Edits to a minibinder against molybdopterin adenylyltransferase

The target was molybdopterin adenylyltransferase from Methanomicrobia, possibly a single domain of it.

Target sequence: MIVHIITVSTSRYQKYGPAIHPDLAEDGSGQIILKMIEKANISWTYRLLPDGMELRSAVLELVEIGGDAVILCGGTGLAPLDLTIEAVEPLYEKAIPGFGEVFRMESQREVGTRAMLTRASAGLIRKTPVFCLPGSTGAARLGTALILAELDHILTHVRMN

Starting binder, the first template: MSEAEEIIEILKFLSSKDQYYLLKEIAKENPELLIEVVEKSKQYSWKFFLSKNKKGRKLLKKTVKEEKNKLFIKRAKNYLKN

Modelled complex:
Amino acid sequence: MIVHIITVSTSRYQKYGPAIHPDLAEDGSGQIILKMIEKANISWTYRLLPDGMELRSAVLELVEIGGDAVILCGGTGLAPLDLTIEAVEPLYEKAIPGFGEVFRMESQREVGTRAMLTRASAGLIRKTPVFCLPGSTGAARLGTALILAELDHILTHVRMN
Amino acid sequence: MSEAEEIIEILKFLSSKDQYYLLKEIAKENPELLIEVVEKSKQYSWKFFLSKNKKGRKLLKKTVKEEKNKLFIKRAKNYLKN
């Protein structure tokens, strides 16, 4: 099993350039995702990308290469440069609205009504589940836990004849 | 083709995970070669791997003294702190 991780951060990309591992970019949220993926005995790839519509091409490339999931972390807020949702959601062939609902419900327990501001989402691009997470360390931990809890089940359904 | 150029060609066919561990090993075994790889590939964030051993850290400090780009100097200094 292999999971592709994209950290989305314009400021981090400007400061560190492209990175093949979260350590190279001091990416705390990426470190959390990678640690949880490794603890689950799952292989991975990692990329650091700026915000923007180039995310669309990057996601499509990873879906074409193959793998079991794509996790994007960052760029889901309300600032003008937060474009992960706008770039990625139009590519969904099937949305998984329950992911965002559960994410916000669980996030509410930690951050209260601020959970309503999160735009966490998931969907299928072809047969690949794609997850968009907020960039905070708490969001990375919660989102990755939800993904790891359900990923095998999701893949069973998407790979049915 | 130089040894550094051969490594760069190999890296193009590796996943980010395999690239990470190969570069980490090169930095450990031959940090001068890694400097050449960084310079020829222009992957300046790979200077991070020089921070992981004494010989690499010495070379990284030399690079900071010779570097003119303030962002690359700041990045190298951050790697030396860890």
């Amino acid at each position: 099993m292999i999971v592709h991780i994209i950290t989305v951060s314009t400021s981090r990309y400007q400061k560190y350039g492209p990175a093949i591992h979260p350590d190279l970019a001091e990416d705390g949220s990426g470190q959390i995702i990678l640690k949880m993926i490794e603890k689950a005995n799952i292989s991975w790839t990692y990329r650091l990308l700026p915000d923007g519509m180039e995310l669309r091409s990057a996601v499509l490339e990873l879906v074409e290469i193959g793998g079991d999931a794509v996790i994007l972390c960052g760029g889901t807020g309300l600032a003008p440069l937060d474009l992960t949702i706008e770039a990625v959601e139009p590519l969904y062939e099937k949305a998984i609205p329950g992911f965002g609902e559960v994410f916000r419900m669980e996030s509410q327990r930690e951050v209260g009504t601020r959970a309503m501001l999160t735009r966490a989402s998931a969907g299928l691009i072809r047969k690949t589940p794609v997850f968009c997470l907020p960039g905070s360390t708490g969001a990375a931990r919660l989102g990755t836990a939800l993904i790891l809890a359900e990923l095998d089940h999701i893949l069973t359904h998407v790979r049915m004849n | 083709m130089s040894e550094a150029e051969e490594i760069i060609e190999i890296l193009k066919f590796l996943s980010s995970k395999d690239q990470y561990y190969l570069l980490k090993e090169i930095a450990k075994e031959n940090p001068e070669l890694l400097i050449e790889v960084v310079e020829k590939s222009k992957q300046y964030s790979w200077k991070f791997f020089l921070s992981k051993n004494k010989k690499g850290r010495k070379l990284l400090k030399k690079t900071v003294k010779e570097e003119k780009n303030k962002l690359f100097i700041k990045r190298a200094k951050n790697y030396l702190k860890n």

None of these binders was made or assayed; all structures and effects on binding are predictions.

The first design had glutamine in place of the binder's Lys28, serine in place of Glu66 and glycine in place of Ala76, all helical positions without steady target contact. Its predicted grip loosened sharply, and it could not be placed reliably on the target. Glycine, which favors flexibility, may have unsettled helix 6.

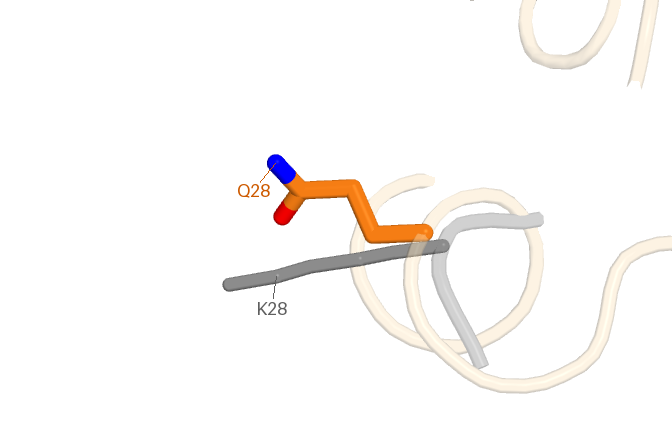
Glutamine (orange) in place of Lys28 (gray), with no target residue, otherwise shown in blue, near enough to draw. Here and below, any dashes link polar atoms that lie close in one sampled model; the text counts only contacts that most of the models share.

The next design had arginine in place of Lys17, leucine in place of Gln19 and leucine in place of Phe48. Lys17 had rested on target Trp44, Gln19 had grazed target Ile20, and Phe48 had covered target Asp23 and Leu24. Against the template, this was predicted to be a much poorer binder. No dependable binding position emerged, perhaps because leucine offered less surface than the ring at 48.

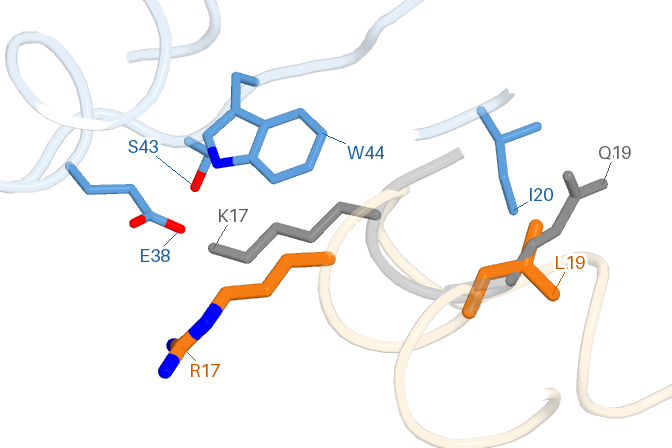
Arginine at 17 and leucine at 19, with target Ile20, Glu38 and Trp44.

Lysine was then tried in place of Glu25, tyrosine in place of Phe48 and threonine in place of Asn78. Glu25 had no steady contact, Phe48 lay on target Asp23 and Leu24, and Asn78 brushed target Tyr16. The design was predicted to bind more tightly and became the template. Tyr48 kept both contacts, Lys25 made none, and Thr78 settled against target Tyr16, where its methyl group may have suited the aromatic ring.

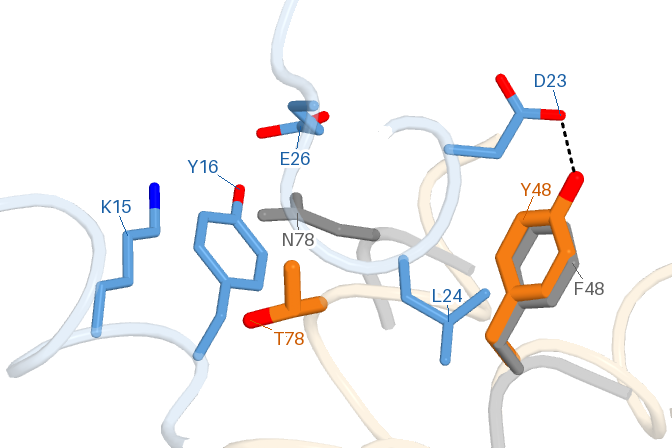
Tyrosine at 48 and threonine at 78, with target Tyr16, Asp23 and Leu24.

Leucine in place of Lys17, methionine in place of Tyr20 and glycine in place of Tyr48 altered the residues lying on target Trp44, on His21 and Leu24, and on Asp23 and Leu24, respectively. Predicted affinity fell steeply, and the binder's placement became uncertain. Removing two rings from around target Leu24 probably stripped much of its hydrophobic cover.

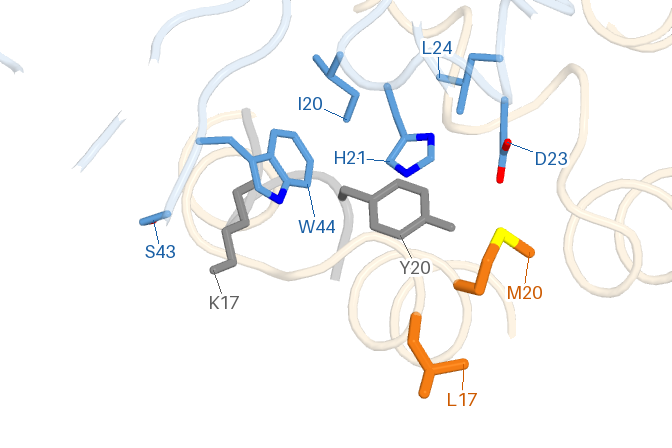
Methionine at 20 and leucine at 17, laid onto the template's pose, with target His21, Leu24 and Trp44.

Another design had histidine in place of Ser16, tyrosine in place of Trp46 and glutamate in place of Lys62. Ser16 had touched target Ile20 and hydrogen-bonded to the backbone of target Tyr46; the binder's Trp46 had skimmed target Ile20 and Leu24, and Lys62 had no steady contact. With these edits introduced, binding was expected to weaken greatly. The complex could not be modelled with confidence, leaving the cause unclear.

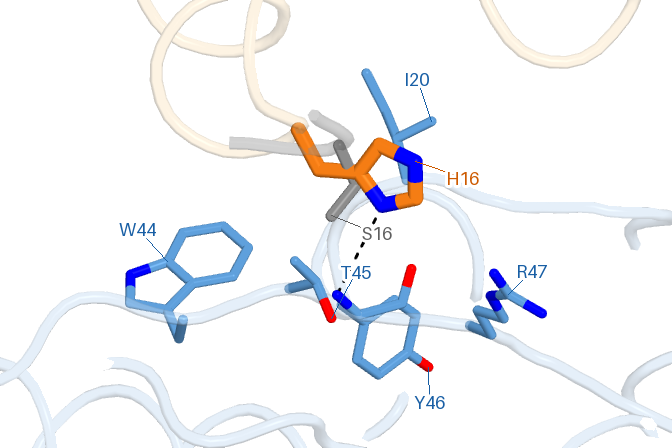
Histidine at 16, with target Ile20, Trp44, Thr45 and Tyr46.

Next came glutamate in place of Tyr21, leucine in place of Ser45 and tyrosine in place of Arg75. Tyr21 had grazed target Glu38, Ser45 had hydrogen-bonded to the backbone of target Pro18, and Arg75 to that of target Lys15 and Tyr16. The predicted grip loosened markedly, with no trustworthy arrangement of the two chains. Leucine's side chain cannot hydrogen-bond, tyrosine is a poor substitute for arginine's multiple donors, and Glu21 may have repelled target Glu38.

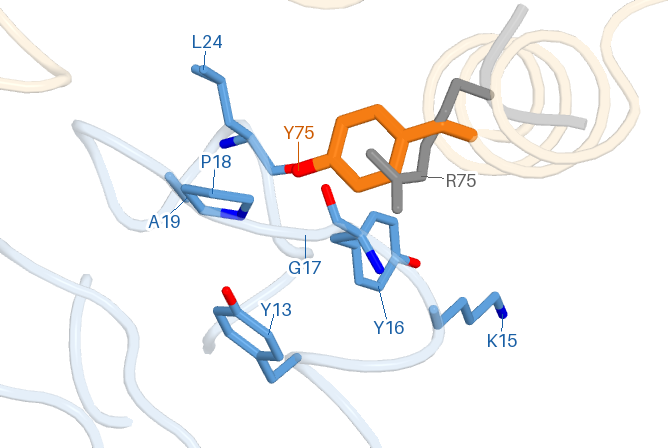
Tyrosine at 75, laid onto the template's pose, with target Lys15, Tyr16 and Gly17.

The following design had asparagine in place of Ser45, isoleucine in place of Tyr48 and tryptophan in place of Tyr79. Ser45 had bonded to target Pro18, Tyr48 had covered target Asp23 and Leu24, and Tyr79 had lain against target Tyr16 and Leu24, bonding to the latter's backbone. It was predicted to be a poorer binder than the template. Asn45 bonded to the backbone of target Tyr16 and Pro18, and Arg75 gained bonds to that of target Tyr13 and Gln14. However, Ile48 no longer reached Asp23 and Trp79 lost Leu24, which apparently outweighed those gains.

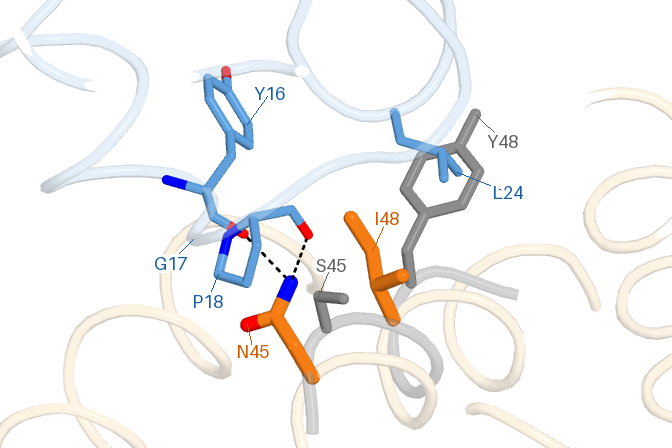
Asparagine at 45 and isoleucine at 48, with the template laid onto the new pose beside target Tyr16, Pro18 and Leu24.

Histidine in place of Ser16 and tyrosine in place of Trp46 were then combined with lysine in place of Ile10, which had no steady contact. Ser16 had met target Ile20 and Tyr46, while Trp46 only skimmed target Ile20 and Leu24. This design was predicted to bind more tightly and became the template. His16 kept the serine's contacts and added Trp44 and Thr45 on the target's strand, plausibly because its ring offered more surface while remaining polar. The binder's Tyr46 stayed marginal and Lys10 made no steady contact. Elsewhere, Tyr20 reached target Asp23, Thr78 reached target Lys15, and Asn82 bonded to target Glu26. The same pair had fared badly with Glu62, so the difference lay with Lys10, Glu62 or both, possibly through charge.

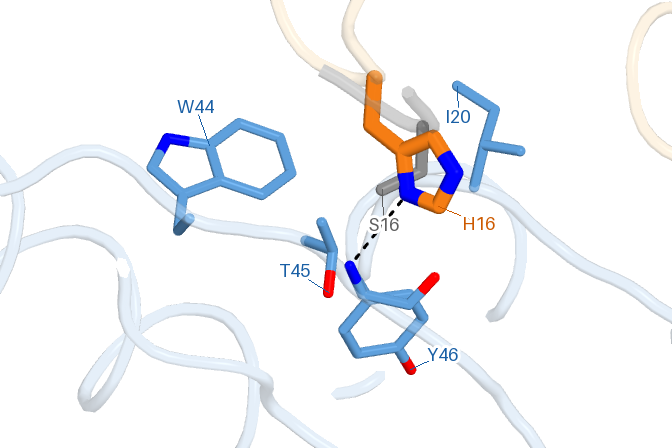
Histidine at 16, with target Ile20, Trp44, Thr45 and Tyr46.

Glutamate was tried in place of Ser45, methionine in place of Phe49 and aspartate in place of Asn82. Ser45 had bonded to target Pro18 and, like Phe49, touched target Leu24; Asn82 had bonded to target Glu26. Predicted affinity dropped sharply, and no reliable complex was obtained. A carboxylate cannot normally donate a hydrogen bond to a backbone carbonyl, and the one at 82 may have repelled Glu26.

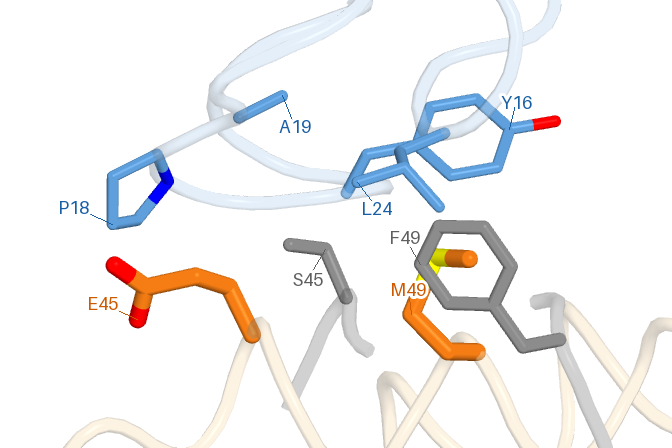
Glutamate at 45 and methionine at 49, with target Pro18, Ala19 and Leu24.

Glycine in place of Phe13, valine in place of Phe49 and asparagine in place of Thr78 followed. Phe13 had no steady contact, Phe49 rested on target Leu24, and Thr78 on target Lys15 and Tyr16. Binding was expected to weaken considerably. Asn78 kept its neighbors and bonded to the Lys15 backbone, but Val49 scarcely reached Leu24. Other contacts shifted, with Tyr48 leaving target Asp23 and His16 leaving target Ile20. The shorter valine, or a helix 1 loosened by glycine, may have been responsible.

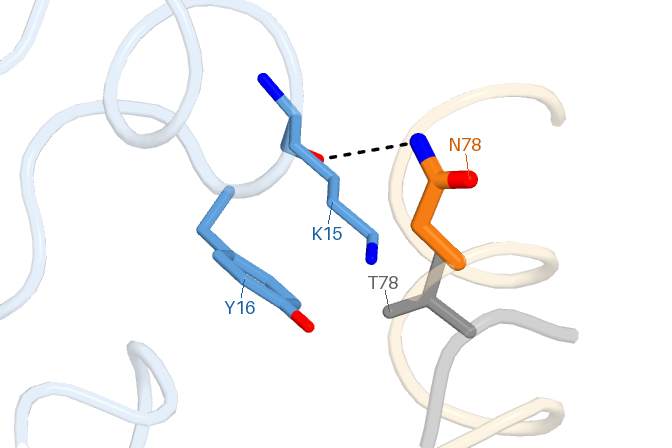
Asparagine at 78, with target Lys15 and Tyr16.

The next design had glutamate in place of Gln19, alanine in place of Tyr20 and methionine in place of Phe49. Gln19 had brushed target Ile20, Tyr20 had spanned target His21, Asp23 and Leu24 while bonding to Asp23, and Phe49 had touched target Leu24. The predicted grip became far looser, and the binding position was uncertain. Alanine could supply neither the tyrosine's ring nor its hydroxyl, a likely contributor.

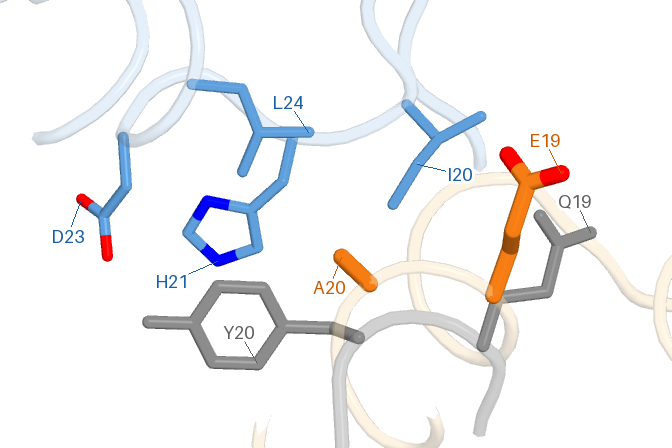
Alanine at 20 and glutamate at 19, laid onto the template's pose, with target Ile20, His21, Asp23 and Leu24.

Threonine in place of Ile7, isoleucine in place of Val38 and lysine in place of Glu66 changed helices 1, 3 and 5, at positions without steady target contact. Against the template, this was predicted to be a much better binder, and it became the new template. None of the new residues engaged the target, so contacts did not explain the gain; the binder's fold or charge may have mattered.

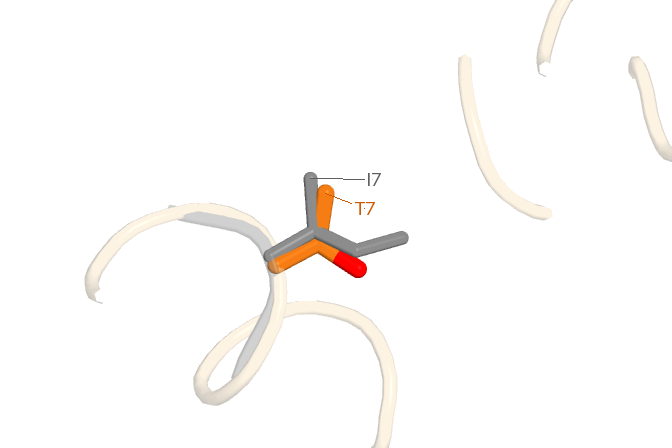
Threonine at 7, with no target residue near enough to draw.

Phenylalanine was then put in place of Tyr48, alanine in place of Lys74 and isoleucine in place of Arg75. Tyr48 had covered target Asp23 and Leu24, Lys74 had grazed target Gln14, and Arg75 had lain along target Lys15 and Tyr16, bonding to their backbone. The design was predicted to bind far more loosely. Phe48 kept its contacts, but Ala74 had none, Ile75 made only glancing ones, and Lys17 left target Trp44. Losing arginine's hydrogen bonds was the likeliest cause.

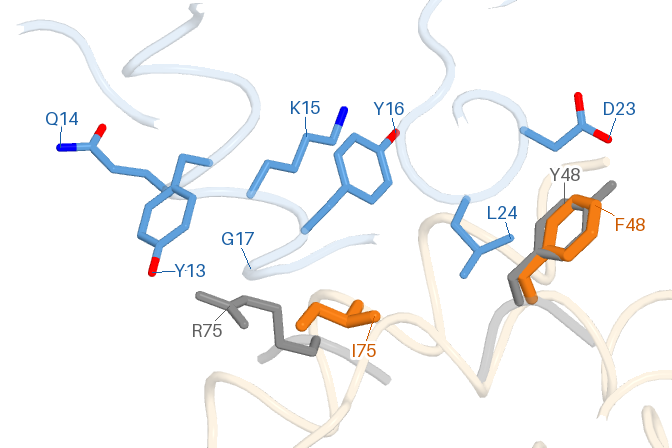
Isoleucine at 75 and phenylalanine at 48, with target Lys15, Tyr16, Asp23 and Leu24.

Another design had phenylalanine in place of His16, isoleucine in place of Phe49 and glutamine in place of Asn82. His16 had met target Ile20 and the strand from Trp44 to Tyr46, Phe49 target Leu24, and Asn82 target Glu26. Predicted affinity fell heavily, and the binder could not be positioned with confidence. Phenylalanine lacks histidine's hydrogen-bonding nitrogens, and isoleucine may have covered Leu24 poorly.

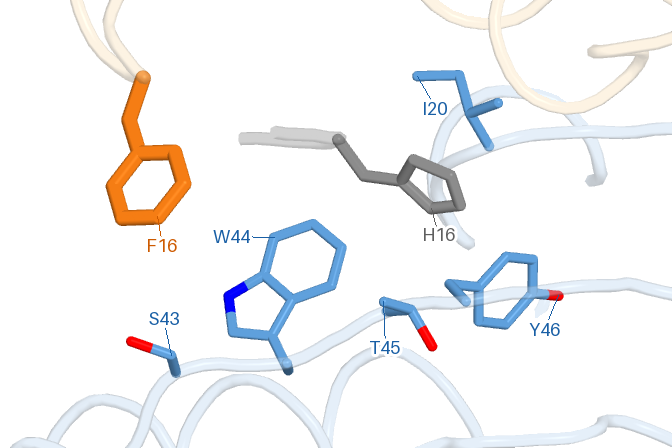
Phenylalanine at 16, laid onto the template's pose, with target Ile20, Trp44, Thr45 and Tyr46.

Isoleucine in place of Thr7 and tryptophan in place of Tyr46 restored two starting residues, alongside glutamine in place of His16. Thr7 had no steady contact, the binder's Tyr46 skimmed target Ile20 and Leu24, and His16 lay on Ile20 and the target's strand. Binding was expected to weaken. Gln16 kept the histidine's contacts, including the backbone bond, Trp46 remained marginal and Ile7 stayed clear. Only Ser45's contact with target Leu24 was lost, so the contacts explained little.

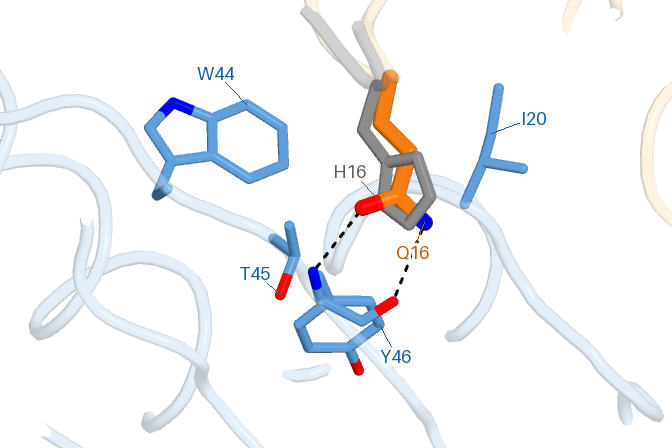
Glutamine at 16, with target Ile20, Trp44, Thr45 and Tyr46.

Isoleucine in place of Arg75, tryptophan in place of Tyr79 and aspartate in place of Asn82 altered residues that had hydrogen-bonded to the target at Lys15 and Tyr16, at Leu24, and at Glu26, respectively. The predicted grip loosened greatly. Ile75 touched only Tyr16, Trp79 lay against Tyr16, Leu24 and Glu26 without bonding, and Asp82 sat close to the like-charged Glu26. Added hydrophobic contact apparently could not offset the lost bonds and the repulsion.

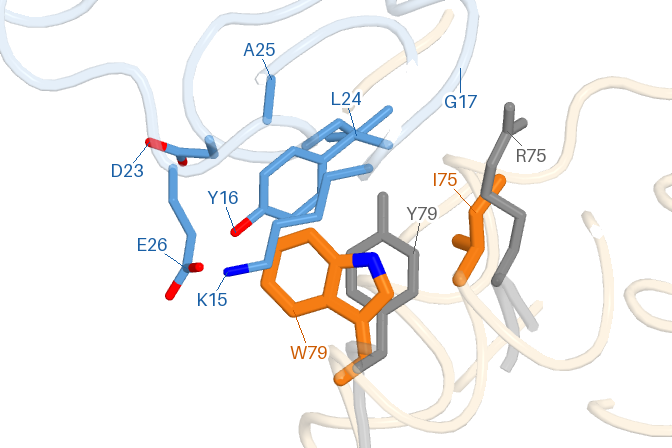
Isoleucine at 75 and tryptophan at 79, with target Lys15, Tyr16, Leu24 and Glu26.

The best design overall carried Thr7, Lys10, His16, Lys25, Ile38, Tyr46, Tyr48, Lys66 and Thr78. It was predicted to bind far better than the starting binder, through a confidently modelled interface.

Best binder sequence: MSEAEETIEKLKFLSHKDQYYLLKKIAKENPELLIEVIEKSKQYSYKYFLSKNKKGRKLLKKTVKKEKNKLFIKRAKTYLKN

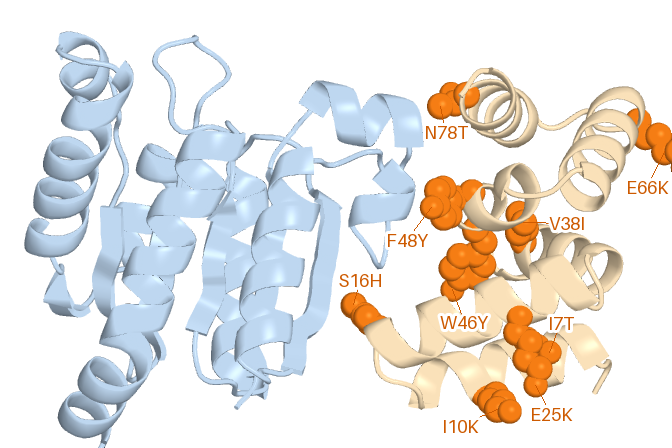
The whole complex, with the target pale blue, the binder pale orange and side chains differing from the start as orange spheres.

Because edits came in threes, preferences at single positions remained inferences. The predictions favored aromatic cover around target Leu24 from the binder's Tyr20, Tyr48, Phe49 and Tyr79, with Tyr20 also bonding to target Asp23 and Tyr79 to the Leu24 backbone. They favored hydrogen-bonding side chains facing exposed target backbone: histidine at 16 for Tyr46, a small serine at 45 for Pro18, and arginine at 75 for Lys15 and Tyr16. The binder's Lys17 on target Trp44, Thr78 on target Tyr16 and neutral Asn82 at target Glu26 completed the interface. Every improved design also gained a lysine away from the target, although none isolated its effect. The predictions argued against non-aromatic residues around Leu24, tryptophan at 79, hydrophobic replacements for the backbone-binding residues, acidic residues at 45 or 82, and glycine within the helices.